# An antibody Fv against a Trichoplax PH domain

This site asks a binder to handle two kinds of chemistry at once. A hydrophobic phenylalanine and valine lie among polar side chains, with basic residues nearby, so covering the nonpolar surface risks burying groups that need hydrogen-bond partners. The target is a PH domain-containing protein from Trichoplax. All structures and effects on binding here come from computation, not experiment.

Target sequence: MEESGNSHKEGWLYKRHSNFVAHKWKKLWFRLKDTKLYYGESEQDLIKSLELEGCELAESSIDKKEFCFCIKPHKSKRIYYIHACNRDDQNEWMQAICFAKATGNTTDQSQACIIQ

Starting antibody: VH: EVQLVESGPALVKPTQTLTLTCSFSGFSLSDYGVAVSWIRQPPGKALEWLALIFHEDGKTYITYSSSLKTRLTISKDTSKSQVVLTMTNMDPVDTATYYCARNEHNEETDSSWADLWGRGTLVTVSS VL: QPVLTQPPSASGTPGQRVTISCSGSSSNIGSYTVSWYQQVPGTAPKLLIYGNNNRPSGVPDRFSGSKSATSASLAISGLQSEDEADYYCAARDDSGTVSNVFGGGTKLTVL

Here is the predicted structure of the unmutated complex.
Amino acid sequence: MEESGNSHKEGWLYKRHSNFVAHKWKKLWFRLKDTKLYYGESEQDLIKSLELEGCELAESSIDKKEFCFCIKPHKSKRIYYIHACNRDDQNEWMQAICFAKATGNTTDQSQACIIQ
Amino acid sequence: EVQLVESGPALVKPTQTLTLTCSFSGFSLSDYGVAVSWIRQPPGKALEWLALIFHEDGKTYITYSSSLKTRLTISKDTSKSQVVLTMTNMDPVDTATYYCARNEHNEETDSSWADLWGRGTLVTVSS
Amino acid sequence: QPVLTQPPSASGTPGQRVTISCSGSSSNIGSYTVSWYQQVPGTAPKLLIYGNNNRPSGVPDRFSGSKSATSASLAISGLQSEDEADYYCAARDDSGTVSNVFGGGTKLTVL
Repeated sequence: MEESGNSHKEGWLYKRHSNFVAHKWKKLWFRLKDTKLYYGESEQDLIKSLELEGCELAESSIDKKEFCFCIKPHKSKRIYYIHACNRDDQNEWMQAICFAKATGNTTDQSQACIIQ
Repeated sequence: EVQLVESGPALVKPTQTLTLTCSFSGFSLSDYGVAVSWIRQPPGKALEWLALIFHEDGKTYITYSSSLKTRLTISKDTSKSQVVLTMTNMDPVDTATYYCARNEHNEETDSSWADLWGRGTLVTVSS
Repeated sequence: QPVLTQPPSASGTPGQRVTISCSGSSSNIGSYTVSWYQQVPGTAPKLLIYGNNNRPSGVPDRFSGSKSATSASLAISGLQSEDEADYYCAARDDSGTVSNVFGGGTKLTVL
């Protein structure tokens, strides 16, 4: 049984924000810790989070953004759209999230994560 | 269990101000991707959107029909699960059934729809 | 002068397939998804279709929606007498202040 301590990653990403009047891509600081993805305006002010356990993770072409992926938390109607600065950063984030979403599974995490 | 109910006067005289209250239960304006809107329908005529109010990150946001915005005010009372619409200078052409509705939003498509409607309240503007 | 244009009426006999069109512009249907509402006379509108082609729980699968460019269509297959109602399309519009717009409505008669 492996501990979840190696699921830490953080850095700047862009998150799509859409509401009843407009949408925009906000630059936010993200911190993945255990099974949660925290985010906010700065690394000292991470006031929001989402649960990754059992989430759906996929690449996205929304707004024709490159290096974009989406996260749908388990039993949630909300979908989070996030883009990285380059392909390598996107792949690293998606891999980290993929392992975090499978943490409640006792099976081999490398077998549970397939990035498309 | 989830519902919206409109209340207010059935009869208003020309030039008076109409105040309508939407009381709702089973959801909160603090819920993700939720708004309350007002729509009206003159007898035998089409639906006309009036206003929408939502809450996000500690702030209240509002949008109004462009043709009616100078006459409309929408507000909320979060402690009572209520939204209030005020419409000034009523005229006989404003005779209509007034509905409040819950709207949901999809971030992927930047789109919203009214997924639950109140039963409506008829307001007649007559001397 | 509704922003979205619908035929004022449509008709069919039980068992037939009928379609109701909704024509808009790039500032509404061309950019945003369409919802459809059914209104039985004397009652409030009820959501029938959202996101162009999704049915909420309780709506029969004989109701379907589609969108192409700036136009949308509601299809009703296996028409039944209880389908006699008014049908409205709606979408977000951003030609000015962001708002919601409705079509003028289509009265469906089941013969």

Numbering is sequential along each chain. Antibody residues are marked heavy or light, and unmarked residues belong to the target. Each round builds on the best design so far.

## The Ser18 to Val21 stretch

Round 1 pairs heavy p.Val34Trp with heavy p.His105Leu. In silico, they should sharply lower affinity, and both are dropped. Heavy His105, in CDR-H3, hydrogen bonds to Ser18 and the Asn19 backbone and lies against Phe20, which heavy Val34 only grazes. The variant cannot be placed reliably. Leucine's inability to make those bonds or tryptophan's bulk could be responsible.

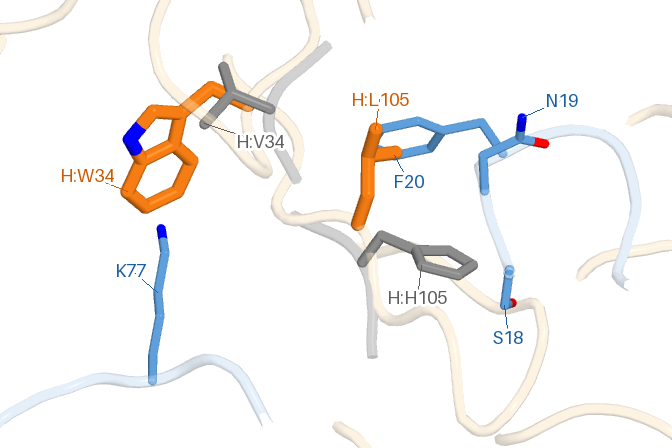
Heavy p.His105Leu and p.Val34Trp on the earlier pose near Ser18, Asn19 and Phe20, with old side chains gray, new ones orange and target residues blue. Dashes in these pictures mark polar contacts in a single prediction; the description keeps to bonds found in a majority of the models.

Round 2 tries heavy p.His105Tyr and p.Thr109Gln. Per the run, they appear neutral for predicted binding, so neither is kept. Tyrosine preserves the packing and the bonds to Ser18 and the Asn19 backbone, though not to the Ser18 backbone. Another polar ring seems able to stand in for histidine. Heavy position 109 has no lasting contact either way.

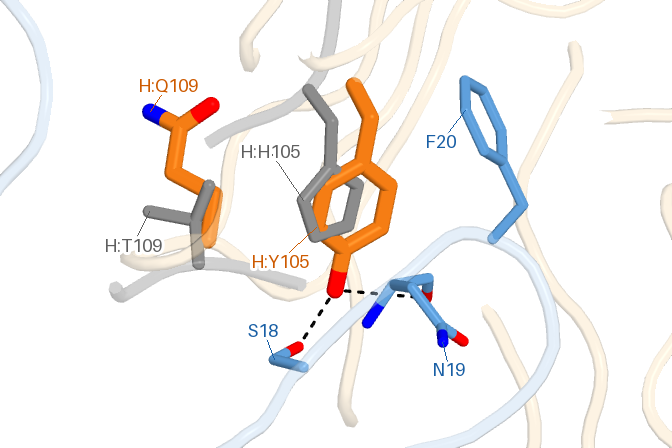
Heavy p.His105Tyr and p.Thr109Gln with Ser18, Asn19 and Phe20.

Round 3 combines heavy p.Gly33Leu, p.Ala35Leu, p.Leu52Arg and p.Glu56Leu. We'd expect much weaker binding, and the set is discarded. Originally, heavy Gly33 skims Phe20, heavy Ala35 and Leu52 press against it, and heavy Glu56 hydrogen bonds to His17 and Asn19. No dependable pose emerges. Crowding, charge beside Phe20 and lost hydrogen bonds are all plausible causes.

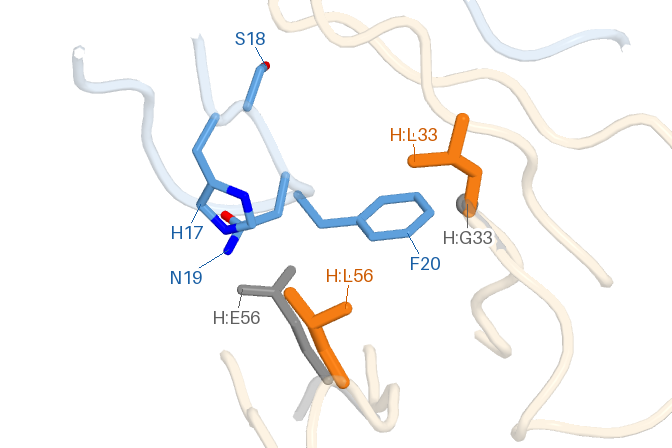
Heavy p.Glu56Leu and p.Gly33Leu on the earlier pose, beside His17, Asn19 and Phe20.

Round 4 makes heavy p.Phe54Tyr, p.Asp57Thr and p.Glu104Ser with light p.Val98Ser. The variant shows far poorer predicted binding, with no trustworthy pose, and is set aside. Heavy Phe54, in CDR-H2, spans Asn19, Phe20 and Val21, and light Val98 meets Val21, while the two acids are marginal contacts. Adding hydroxyls to this nonpolar patch may be costly, though no edit is isolated.

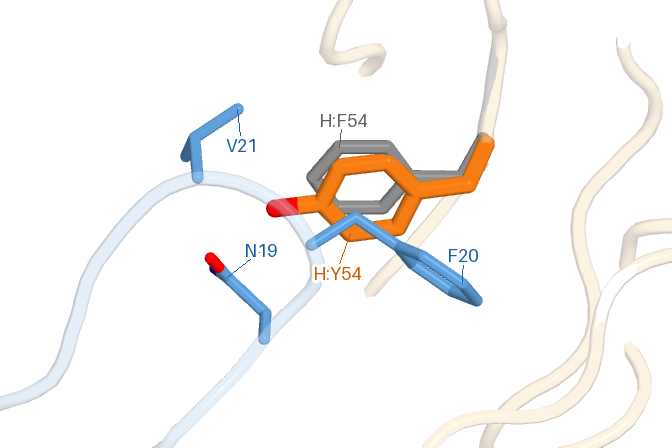
Heavy p.Phe54Tyr on the earlier pose, with Asn19, Phe20 and Val21.

## The flanks around Arg16 and Arg78

Round 5 introduces heavy p.Val34Met and p.Asp110Tyr. In silico, they should not alter affinity, and the starting design stays. Heavy Asp110 forms a salt bridge with Arg16 and hydrogen bonds to Ser18 and His23. Tyrosine instead bonds to Arg16 and Asp63 and rests against all four, suggesting that the salt bridge is replaceable. Methionine, like valine, hardly reaches Phe20.

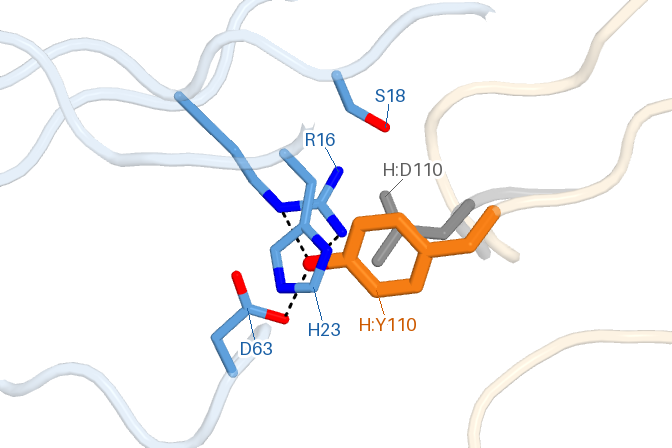
Heavy p.Asp110Tyr with Arg16, Ser18, His23 and Asp63.

Round 6 joins heavy p.Tyr32Gln to light p.Val98Phe. These appear to compromise modelled binding and are not retained. Heavy Tyr32, in CDR-H1, lies against Arg78, but glutamine finds no steady partner. Heavy Glu107 also loses its salt bridge to Arg78, while light Phe98 keeps the Val21 contact. Arginine's flat, charged end suits aromatic rings, so losing the ring is a likely contributor.

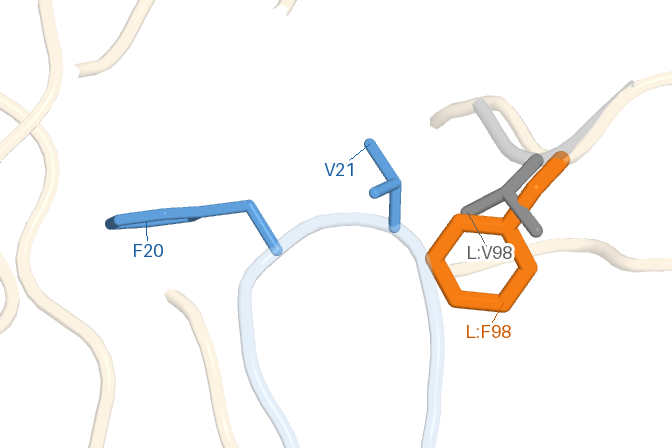
Light p.Val98Phe near Phe20 and Val21, with the old binder laid onto the new pose.

Round 7 tests heavy p.Asp110Asn and light p.Asp94Ile. We'd expect stronger binding, and this becomes the best design so far. Asparagine trades the Arg16 salt bridge for a hydrogen bond and still engages Ser18 and His23. Light position 94 has no steady contact before or after. A neutral amide may be cheaper to bury than a carboxylate, but the contacts alone do not explain the gain or apportion it.

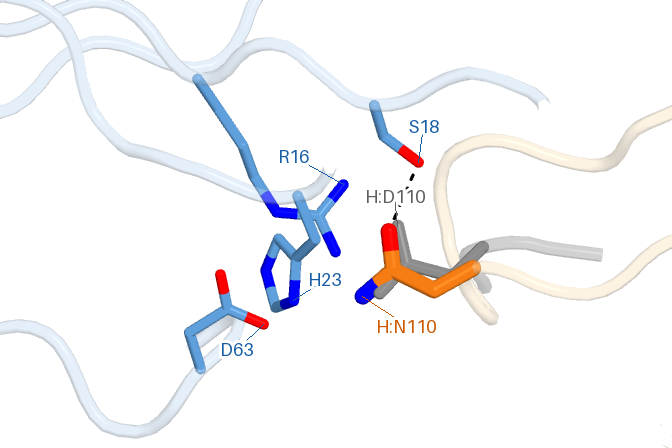
Heavy p.Asp110Asn with Arg16, Ser18, His23 and Asp63.

Round 8 brings together heavy p.Asp57Glu, p.Asn103Trp and p.Glu108Phe with light p.Val98Phe. The variant shows poorer predicted binding and is dropped. Heavy Phe108 touches Ile62 and Tyr81 and bonds to Arg16 through its backbone, but lacks glutamate's hydrogen bond to Tyr81. Heavy Glu57 loses the salt bridge that aspartate makes with Lys48. Heavy Trp103 remains against Phe20, and light Phe98 extends to Ala22 and His23. The added packing apparently fails to repay the polar losses.

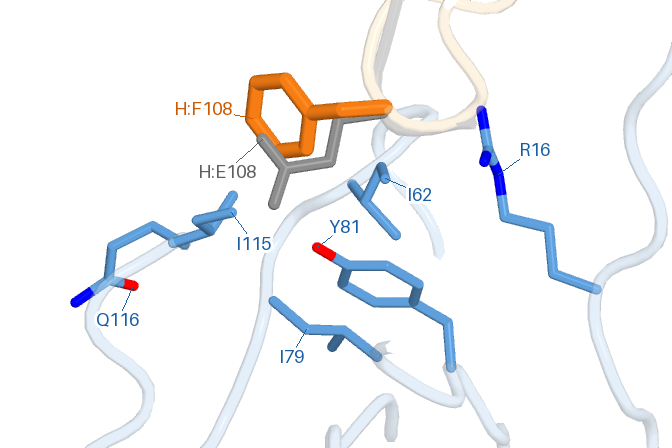
Heavy p.Glu108Phe with Arg16, Ile62, Ile79 and Tyr81.

Round 9 applies heavy p.Ser30Glu, p.Asn103Asp, p.Glu104Arg and p.Asn110Asp. In silico, they should lower affinity, so none is kept. The restored heavy Asp110 only brushes Ser18, losing asparagine's bonds there and to Arg16 and His23. Aspartate makes such contacts in the starting design, so its new neighbors may be responsible. Heavy Asp103 puts charge against Phe20, while heavy positions 30 and 104 still contribute little contact.

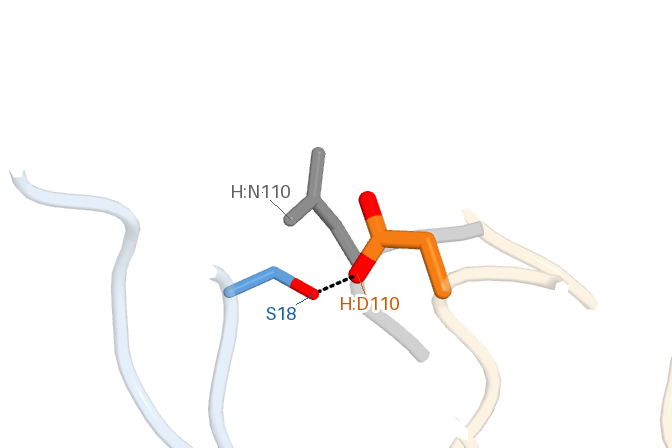
Heavy p.Asn110Asp near Ser18, with the old binder laid onto the new pose.

## The surface around Phe20

Round 10 combines heavy p.Gly33Leu, p.Leu52Phe, p.Asn103Leu and p.Glu104Ile. They appear to boost predicted binding, and all four carry forward. Heavy Leu33 gains contact with Asn19, and heavy Phe52 reaches Val21 as well as Phe20. Heavy Leu103 replaces an amide against Phe20, which heavy Ile104 still only grazes. A more hydrophobic enclosure plausibly explains the shared gain. Leucine at heavy 33 is evidently acceptable in this company, despite round 3.

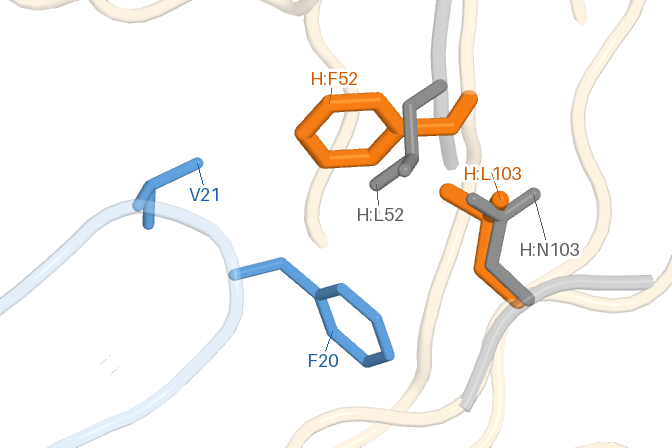
Heavy p.Leu52Phe and p.Asn103Leu with Phe20 and Val21.

Round 11 makes heavy p.Phe54Pro alone. We'd expect far weaker binding than for the best design so far, which stands. The ring covering Asn19, Phe20 and Val21 is gone, and no convincing pose results. Proline offers much less surface and may also distort CDR-H2.

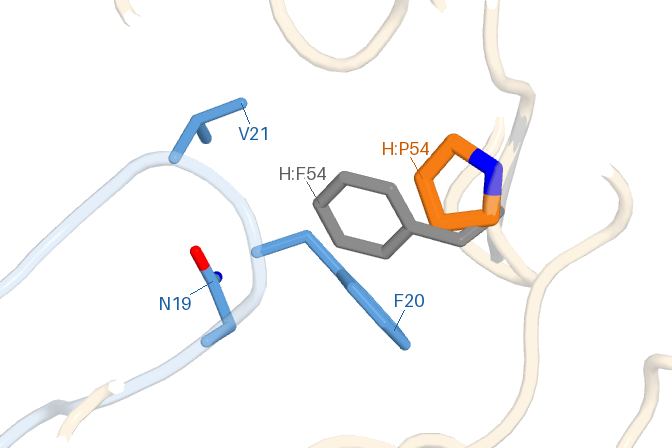
Heavy p.Phe54Pro on the earlier pose, with Asn19, Phe20 and Val21.

Round 12 pairs heavy p.Phe54Val with light p.Arg92Tyr. The variant shows much poorer modelled binding and is discarded. Valine reaches only Phe20. Light Tyr92 leans on Phe20 and bonds to its backbone, whereas arginine bonds to that of Asn19. The pose shifts, and heavy Leu33 and Glu56 lose contacts with Asn19. Together with rounds 4 and 11, this suggests that heavy 54 needs a large ring without a hydroxyl.

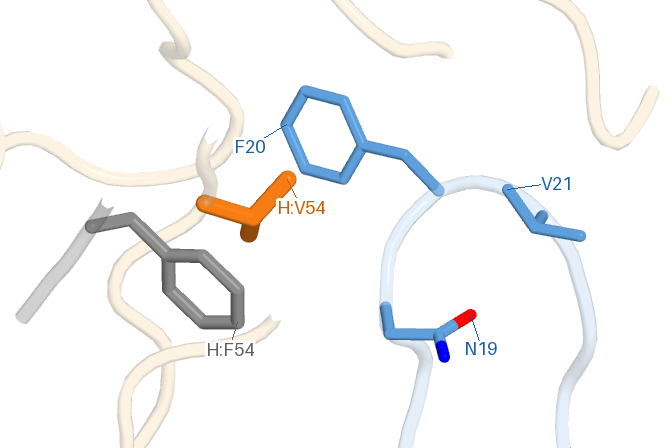
Heavy p.Phe54Val with Asn19, Phe20 and Val21.

## The polar side chains of His17 and Asn19

Round 13 tries heavy p.Glu56Asn. In silico, it should greatly lower affinity, so glutamate stays. Glutamate hydrogen bonds to His17 and Asn19, whereas the shorter, neutral asparagine scarcely reaches either. Light Val98 also loses Val21. Reach, charge or both seem to matter.

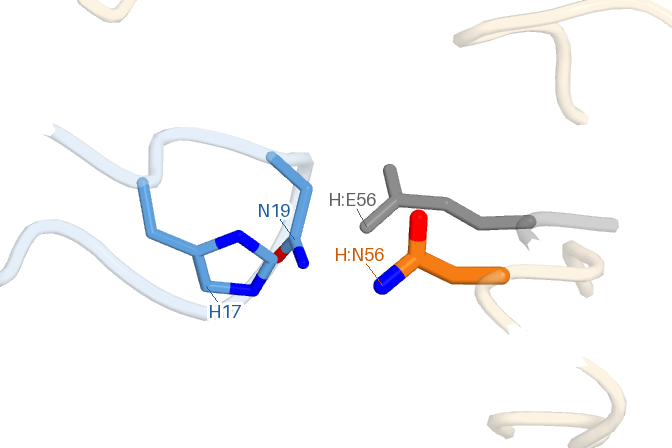
Heavy p.Glu56Asn with His17 and Asn19.

Round 14 tests heavy p.Glu56Gln and p.Asn110Lys. These appear to compromise predicted binding severely and are dropped. Glutamine has glutamate's length, yet exchanges its bonds to His17 and Asn19 for one to the Ser18 backbone. Lysine gives up the bonds to Ser18 and His23 and pairs with Asp63, bringing positive charge close to Arg16. Either the missing carboxylate or that repulsion could contribute.

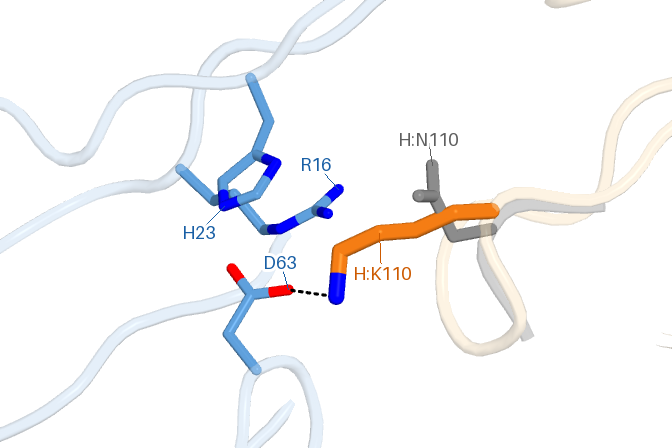
Heavy p.Asn110Lys near Arg16, His23 and Asp63, with the old binder laid onto the new pose.

## The edge at Tyr81 and Arg78

Round 15 makes heavy p.Glu108Leu. We'd expect weaker binding, and the edit is not kept. Leucine still touches Tyr81 and bonds to Arg16 through its backbone, but loses the Tyr81 hydrogen bond and the Ile62 contact. As in round 8, a nonpolar side chain seems a poor partner for the Tyr81 hydroxyl.

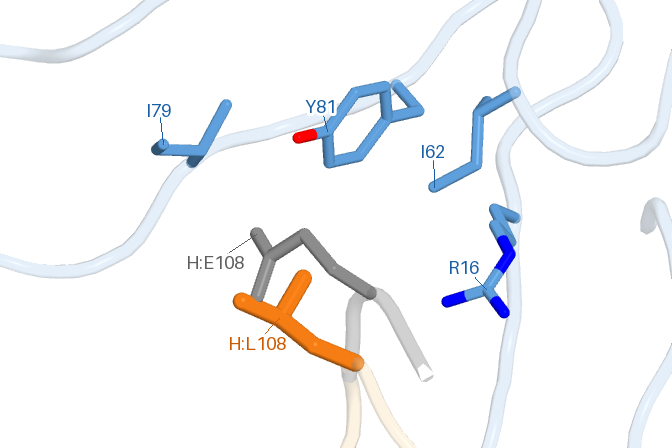
Heavy p.Glu108Leu with Arg16, Ile62, Ile79 and Tyr81.

Round 16 makes heavy p.Tyr32Phe. The variant shows better predicted binding and is adopted. By this stage tyrosine both packs against Arg78 and hydrogen bonds to it, while phenylalanine keeps only the packing. The contacts do not explain the gain, but with round 6 they suggest that the ring matters more than a polar group.

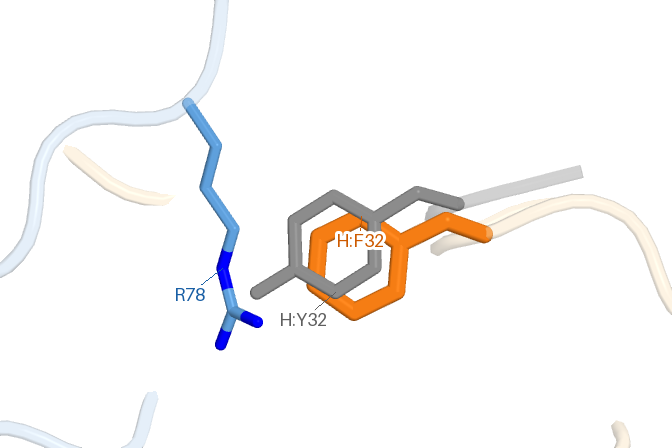
Heavy p.Tyr32Phe with Arg78.

## The complete interface

The best design overall carries heavy p.Tyr32Phe, p.Gly33Leu, p.Leu52Phe, p.Asn103Leu, p.Glu104Ile and p.Asn110 in place of aspartate, plus light p.Asp94Ile. It is predicted to bind far better than the starting antibody, with a confidently modelled interface.

Final antibody: VH: EVQLVESGPALVKPTQTLTLTCSFSGFSLSDFLVAVSWIRQPPGKALEWLAFIFHEDGKTYITYSSSLKTRLTISKDTSKSQVVLTMTNMDPVDTATYYCARLIHNEETNSSWADLWGRGTLVTVSS VL: QPVLTQPPSASGTPGQRVTISCSGSSSNIGSYTVSWYQQVPGTAPKLLIYGNNNRPSGVPDRFSGSKSATSASLAISGLQSEDEADYYCAARDISGTVSNVFGGGTKLTVL

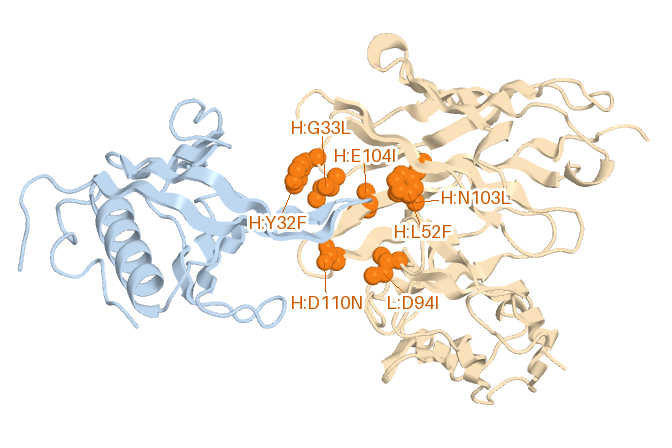
The final complex, with the target pale blue, the binder pale orange and side chains that differ from the start as orange spheres.

The predictions favor a largely hydrophobic enclosure for Phe20 and Val21, built from heavy Phe54, Phe52, Leu103 and Ala35, with heavy Leu33 against Asn19. Arg78 suits a plain aromatic ring at heavy 32, alongside a salt bridge from heavy Glu107.

Around that core they favor specific polar partners: heavy Glu56 for His17 and Asn19, heavy Glu108 for Tyr81, and histidine or tyrosine at heavy 105 for Ser18 and Asn19. Heavy Asn110 serves Ser18 and His23, heavy Asp57 pairs with Lys48, and light Arg92 holds the Asn19 backbone.

The clearest things to avoid, from single edits, are proline at heavy 54, asparagine at heavy 56 and leucine at heavy 108. Combined edits also argue, less firmly, against other replacements for heavy Phe54 or Glu56, new charges against Phe20 and positive charge beside Arg16.